The target is a DUF4402 domain-containing protein from Rheinheimera, and the sequence shown may be one domain of it.

Target sequence: MSNYNLAALIFVVFFSFYSWPAYGDITVNQQLSFGKIAITSNASVSTTTVRRNGSQQSTNKILVVQSGEPAILQLSNFPIYTTMNLSANTPVSSAMGYGGTEQFTITALDMPASVKTDLAGQATLIIGGTLATSGLGGVYYNEAVYNIYLEIEFSY

Starting binder, a 94-residue minibinder and the first baseline: SKKKFRLLTNPEEVAFTRESLERLADSDDPDALEKLRAILEEVEAAMRESFANGSDDEEERRDFEELIRLLRRLVRRARARSGGGSGRARARAR

Backbone model:
Amino acid sequence: MSNYNLAALIFVVFFSFYSWPAYGDITVNQQLSFGKIAITSNASVSTTTVRRNGSQQSTNKILVVQSGEPAILQLSNFPIYTTMNLSANTPVSSAMGYGGTEQFTITALDMPASVKTDLAGQATLIIGGTLATSGLGGVYYNEAVYNIYLEIEFSY
Amino acid sequence: SKKKFRLLTNPEEVAFTRESLERLADSDDPDALEKLRAILEEVEAAMRESFANGSDDEEERRDFEELIRLLRRLVRRARARSGGGSGRARARAR
């Protein structure tokens, strides 16, 4: 008697504290890629930057063998005519691979400070970024796929 | 209101260095020669594209040329090891 009456009361209280926030949807139409790169020395930090316009430029000891591309995100089901401020968890590094290889770091993103949704609650966001080597000359990179998980925060 | 979104970089990205290319050449991978030749062709094409677009970065050009020389040496070494026929990789395992 009292046990399921108490459970029902607790259940109702939890539902009363949960309001449905407006949800936005984010679809990845194109992933951020730095392409294929050769690293001719890791004695100092080298970078490669993929820009929002699709160009790519490197510094120091990175050679671009095959170009990367910026991310393209489609925002939908957000509030209409709403300005959203963007921030990211950069700098962020790849996971350590087998054999104790070095990590890559995304040091910065090439993205606008904010984006505004249209009358349908939609927007398109194009994001470039800068990839950096460690610059630690006693260690090396393997031929491997390096995955980095970016977290982008939308505030509105 | 805040929303967090996680974006994965392209999982097919490949990076290589002098050390990784030398390890590939010395590995037991039966496709090592083919992989080295493909990388060499890609690097040669990348150099041509970079300097056809008017780049005059002497250090970049030197770095491309040094990488190409390394790759050519590794391909030649791998090819010489396979001069005895198709079973050379298996013979190395013994």

Every structure and every effect on binding described here was computed from models; none was measured.

### Candidate 1: Phe5Leu and Asn10Pro

Both substitutions sat at the edge where the binder's first strand pairs with the target. Phe5 packed on the target's Ile26, Val28 and Leu73. Asn10, in the loop after the strand, hydrogen-bonded to Ser33 and shared a backbone pair with Leu32. Computed binding went down sharply, so the baseline stayed. Leu5 kept all of Phe5's contacts, while Pro10 packed on Gln31 and Ser33 without either hydrogen bond. Proline has no backbone NH to offer, which may be part of the cost, but the pair was never separated.

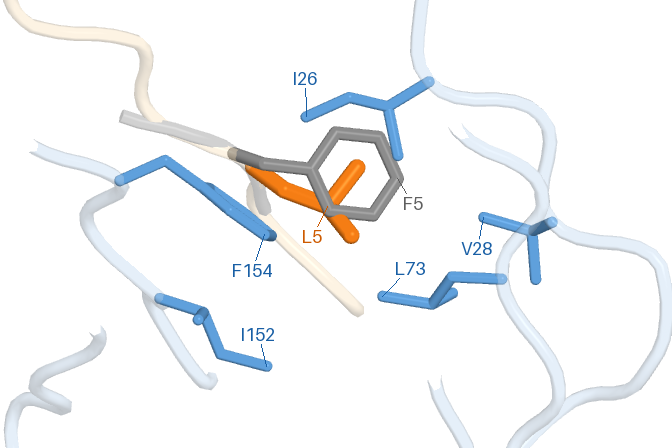
Phe5Leu, with the old side chain in gray, the new one in orange and target residues including Ile26, Val28 and Leu73 in blue. Dashes in these pictures mark polar contacts in a single prediction; the text follows the consensus of the predictions, so the two can differ.

### Candidate 2: Asp63Asn

Asp63, on the third helix, formed a salt bridge with the target's Lys61 and packed on Leu63. Its replacement by asparagine was computed to be unfavorable, and the baseline was kept. Asn63 still packed on Leu63 and gained a hydrogen bond to the backbone of Asn60, but the salt bridge was gone. Losing the negative charge beside a lysine is the likely reason, although a few contacts elsewhere, such as Arg23 with Asn142, also disappeared.

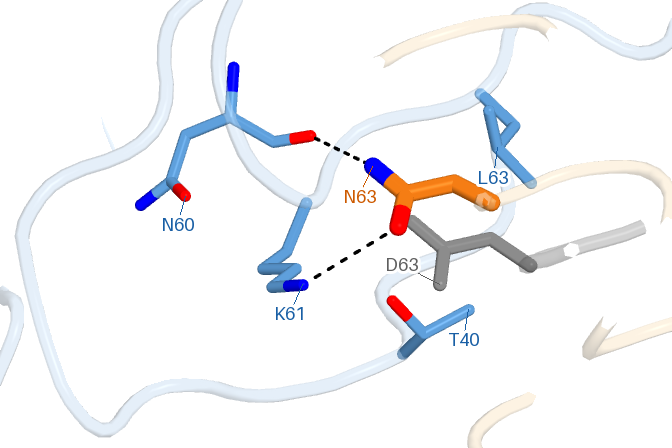
Asp63Asn beside the target's Asn60, Lys61 and Leu63.

### Candidate 3: Ser20Ile and Glu59Ala

Ser20, on the first helix, packed on the target's Glu143. Glu59, on the third, made a salt bridge with Lys61. Changing both left computed binding about level, and the baseline did not move. Ile20 reached Asn142 as well as Glu143, whereas Ala59 touched nothing steadily. The added packing may have offset the lost charge pair, or neither may matter much; the combined test cannot say.

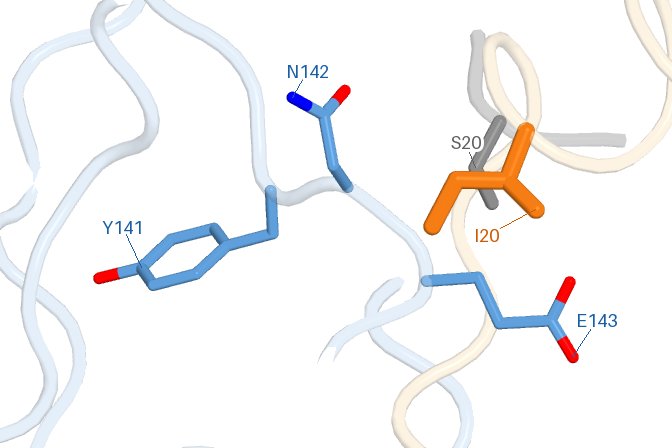
Ser20Ile near the target's Tyr141, Asn142 and Glu143.

### Candidate 4: Ala15Gly and Ser20Glu

Ala15, in the second strand, packed on the target's Ile37 and Phe104; Ser20 again started against Glu143. This pair was expected to hurt binding badly, so the baseline remained. Gly15 kept only a backbone hydrogen bond with Ile37. Glu20 packed on Asn142 and Glu143 and bonded to the latter's backbone, yet it also set one negative charge near another. Lost packing and charge repulsion are both plausible causes, and their shares are unknown.

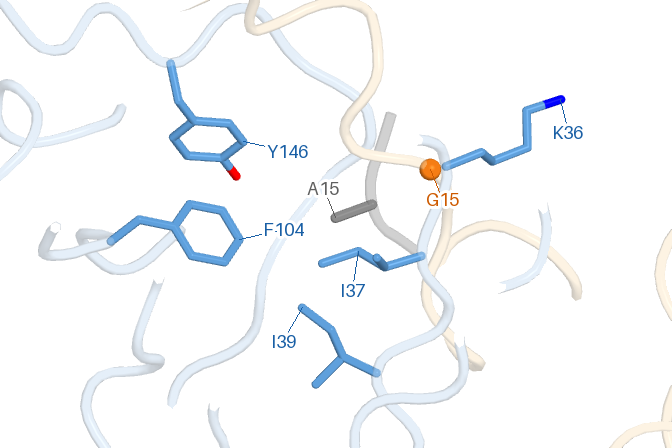
Ala15Gly in the second strand, facing the target's Ile37 and Phe104.

### Candidate 5: Lys3Trp and Ile39Met

Lys3, early in the first strand, packed on the target's Gly24, Ile26 and Phe78, hydrogen-bonded to the backbone of Gly24 and paired through its own backbone with Phe154. Ile39, on the second helix, only grazed Glu143. Computed binding went down, and the baseline held. Trp3 packed on Tyr23, Gly24, Phe78 and Phe154 and kept the backbone pair, but lost the bond to Gly24. Met39 grazed Glu143 just as before. The lost polar contact may have counted for more than the added aromatic surface.

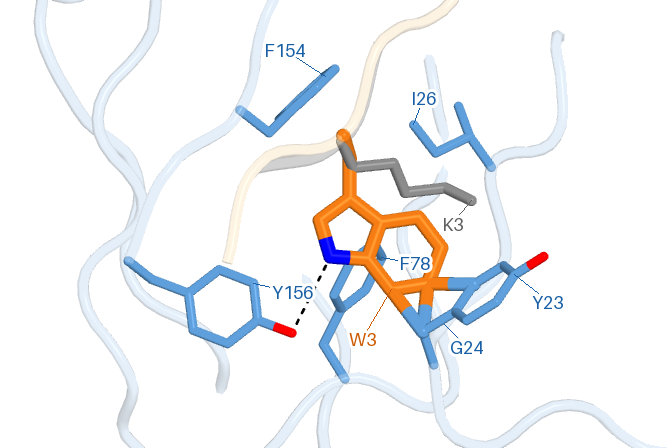
Lys3Trp among the target's Tyr23, Gly24, Phe78 and Phe154.

### Candidate 6: Lys3Tyr and Leu67Tyr

The same Lys3 was replaced by tyrosine, together with Leu67 on the third helix, which lightly touched the target's Ala38 and Leu63. The pair was computed to be strongly unfavorable, leaving the baseline in place. Neither tyrosine settled into a position the model could place with confidence, so there are no dependable contacts from which to explain the drop.

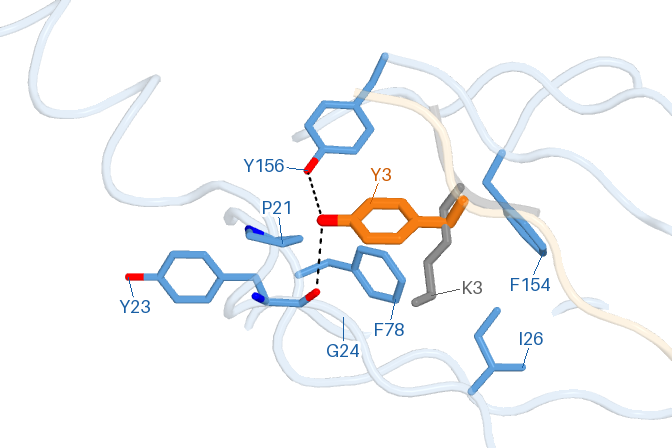
Lys3Tyr as modelled near the target's Tyr23, Phe78 and Tyr156.

### Candidate 7: Val14Phe

Val14, in the second strand, packed on the target's Lys36 and Glu143 and shared a backbone hydrogen bond with Ile37. Phenylalanine was expected neither to help nor to hurt, and the baseline was unchanged. Phe14 preserved those contacts and added Ala144. The larger ring evidently fitted, but the extra touch was small, which may be why it bought nothing.

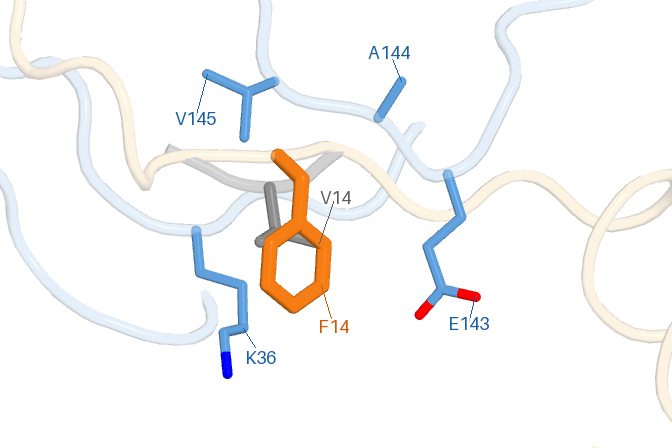
Val14Phe over the target's Lys36, Glu143 and Ala144.

### Candidate 8: Leu7Ile and Phe16Met

Leu7, in the first strand, packed on the target's Val28 and Leu150. Phe16, in the second, packed on Ala38 and Val65. Both also held backbone hydrogen bonds, Leu7 with Leu150 and Phe16 with Ile37 and Ile39. Computed binding hardly changed, and the baseline carried on. Ile7 packed on Leu73 instead, Met16 added Lys36, and every one of those backbone bonds survived. Trading one greasy side chain for another of similar bulk probably explains the flat result.

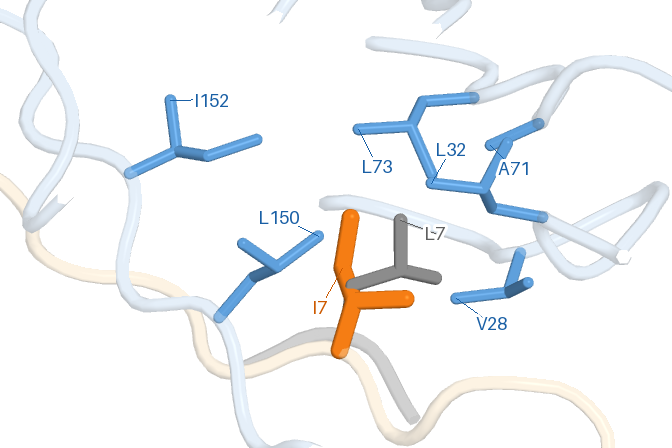
Leu7Ile near the target's Val28, Leu73 and Leu150.

### Candidate 9: Arg6Tyr

Arg6, in the first strand, packed on the target's Tyr149. With tyrosine there, computed binding stayed about where it was, and so did the baseline. Tyr6 turned to Glu151, packing on it and hydrogen-bonding to it, while the binder's Lys4 gained a salt bridge with the same residue. These new polar contacts may have made up for the lost arginine.

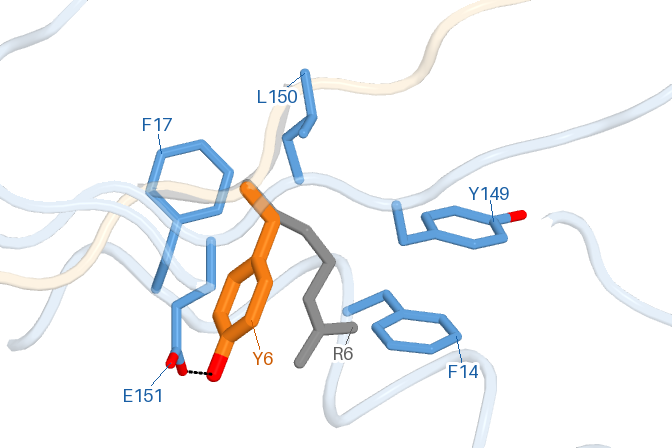
Arg6Tyr beside the target's Tyr149 and Glu151.

### Candidate 10: Arg18Gln and Phe64His

Arg18, on the first helix, merely brushed the target's Ile39, while Phe64, on the third, packed on Leu63. Making both substitutions sent computed binding down by a large margin, and the baseline stayed. Gln18 still only brushed the target, and His64 made just slight contact with Leu63 and Val64. Swapping a greasy ring for a more polar one against leucine is a likely contributor. The Glu59 salt bridge with Lys61 was lost too.

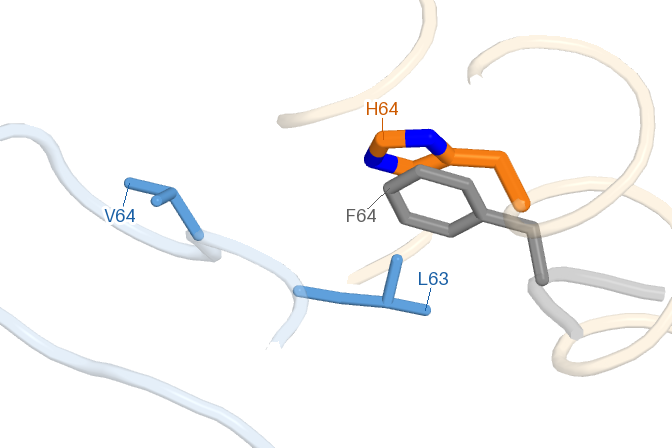
Phe64His beside the target's Leu63 and Val64.

### Candidate 11: Ala46Leu

Ala46, on the second helix, packed on the target's Val65. The longer leucine was computed to be highly unfavorable, and the baseline was retained. Leu46 could not be placed confidently. As leucine is no less greasy than alanine, its size is the likelier problem, perhaps from too little room beside Val65.

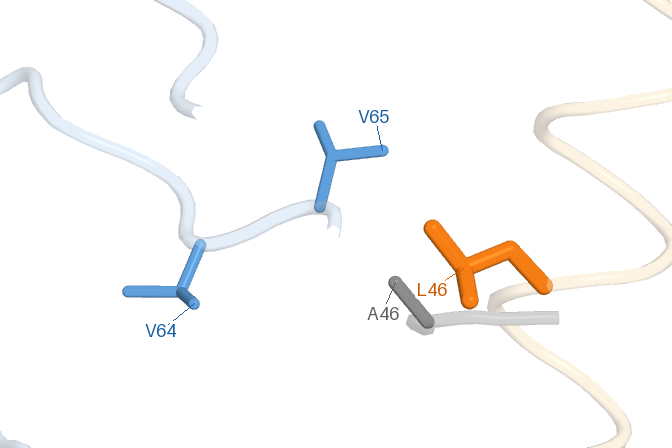
Ala46Leu beside the target's Val64 and Val65.

### Candidate 12: Glu13Phe and Ile39Arg

Glu13, in the second strand, packed on the target's Ser33, Phe34 and Gly35, with hydrogen bonds to Ser33 and to the backbone of Phe34. Ile39 still only grazed Glu143. Together the two changes were computed to be favorable, and this design became the baseline. Phe13 packed on Phe34, Ile37, Phe104, Leu131 and Tyr146, and Arg39 formed a salt bridge with Glu143 despite lying near the like-charged Lys36. A greasy ring in a greasy pocket and a new charge pair both make sense, but the gain cannot be divided between them.

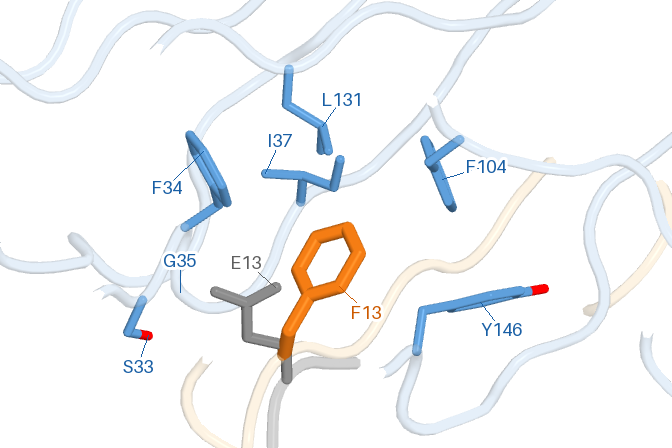
Glu13Phe among the target's Phe34, Ile37, Phe104, Leu131 and Tyr146.

### Candidate 13: Phe13His and Ala15Gly

This candidate altered the newly placed Phe13 and, beside it, Ala15, which packed on the target's Ile37 and Phe104. Computed binding went down, so the baseline kept Phe13 and Ala15. His13 touched Ile37, Ala144 and Tyr146 only lightly, and Gly15 did little more. The likely reason is thinner packing across a largely greasy patch, with both substitutions possibly contributing.

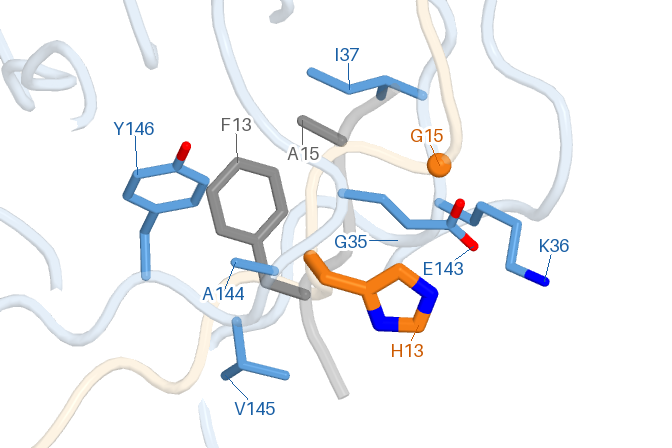
Phe13His and Ala15Gly near the target's Ile37, Ala144 and Tyr146.

### Candidate 14: Phe13Tyr and Val43Ile

Phe13 was changed again, this time alongside Val43, a second-helix residue packed on the target's Val65. The combination was expected to hurt, and the baseline was not replaced. Tyr13 packed on Gly35 and Tyr146 but gave up Phe34, Ile37, Phe104 and Leu131. Ile43 still packed on Val65. Tyrosine's polar hydroxyl may suit that greasy pocket poorly.

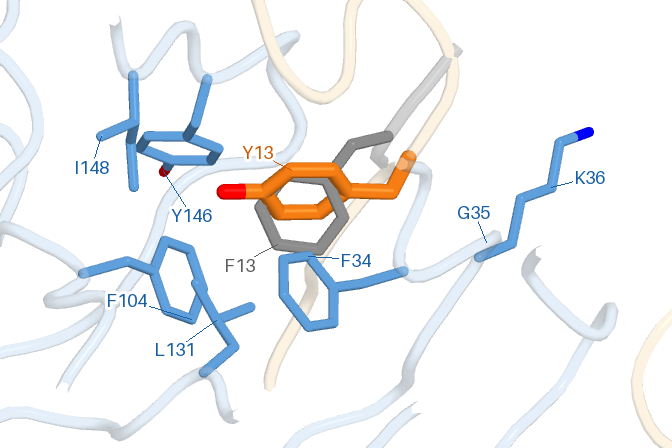
Phe13Tyr near the target's Phe34, Phe104, Leu131 and Tyr146.

### Candidate 15: Phe5Leu and Leu7Ser

Phe5 still packed on the target's Ile26, Val28 and Leu73. Leu7, two residues along the strand, now packed on Val28, Ala71 and Leu150. Computed binding fell, and the baseline stood. Leu5 again matched Phe5's contacts. Ser7 lost all its packing, keeping the backbone pair with Leu150 and adding a backbone bond to Gln31. New salt bridges from Lys2 and Arg6 evidently did not compensate. The small, polar serine is the more visible weakness, though Leu5 may share the blame.

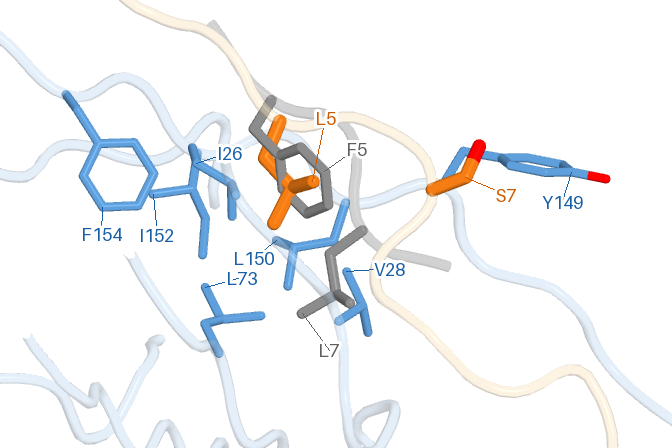
Phe5Leu and Leu7Ser along the target's Val28, Leu73 and Leu150.

### Candidate 16: Leu67Gln

Leu67 made light contact with the target's Ala38 and Leu63. Glutamine was computed to be unfavorable there, leaving the baseline as it was. Gln67 packed on Thr40, and the binder's Thr9 even gained packing on Leu32, Ile106 and Leu150. The contacts therefore do not account for the drop; a polar side chain near Leu63 is one possible reason.

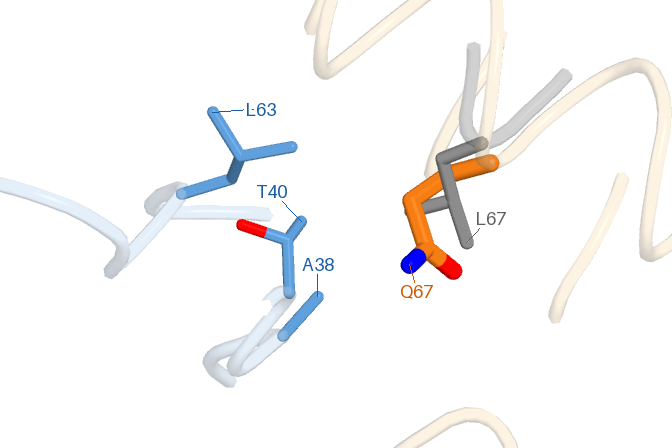
Leu67Gln near the target's Ala38, Thr40 and Leu63.

### Candidate 17: Lys3His

Lys3 still packed on the target's Gly24, Ile26 and Phe78, bonded to the backbone of Gly24 and paired with Phe154. With histidine in its place, computed binding went up, and the new design became the baseline. His3 packed on Tyr23 and Tyr156 and paired with Tyr156 instead. Phe5 likewise moved its backbone pairing from Ile152 to Phe154, so the first strand had shifted two residues along the target. The gain may owe as much to that shift as to ring contacts with the tyrosines.

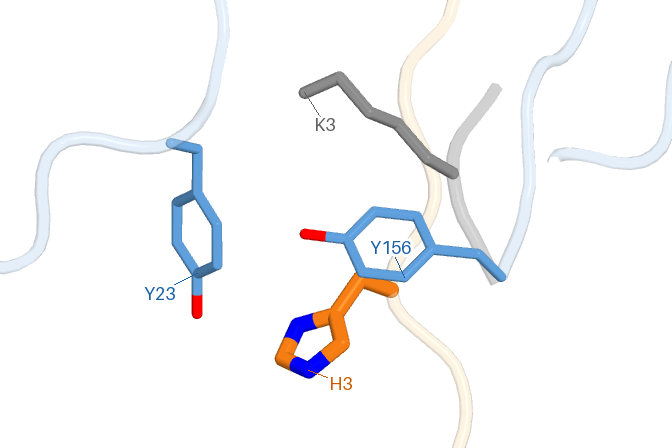
Lys3His near the target's Tyr23 and Tyr156, with the old binder laid onto the new pose.

### The final design

The best design overall carried Lys3His, Glu13Phe and Ile39Arg, and its computed binding was far above that of the starting binder: SKHKFRLLTNPEFVAFTRESLERLADSDDPDALEKLRARLEEVEAAMRESFANGSDDEEERRDFEELIRLLRRLVRRARARSGGGSGRARARAR

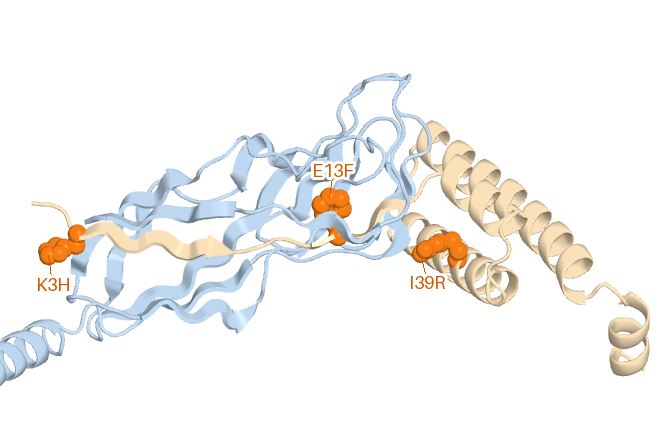
The whole complex, with the target in pale blue, the binder in pale orange and the three changed side chains as orange spheres.

### What this target wants from a binder

The predictions favor two binder strands paired with the target's edges, with greasy side chains facing its greasy patches. Position 13 suits phenylalanine; histidine and tyrosine fared worse there, though always with a second change. Position 7 calls for a greasy residue, and Ala15 is better not cut to glycine. Phe5 is the safer choice, since leucine appeared only in losing pairs.

At position 3, histidine was favored over lysine, but tryptophan and tyrosine came in losing pairs, so an aromatic ring alone is not the answer. Positions 6 and 14 tolerated change.

On the helices, the predictions favor keeping Ala46 small, Leu67 greasy and Asp63 negative beside the target's Lys61. Phe64 also looks worth keeping. Arg39 can pair with Glu143, although its own share of the gain is unproven. What to avoid is extra bulk beside Val65, polar side chains against greasy patches, and probably negative charge near Glu143.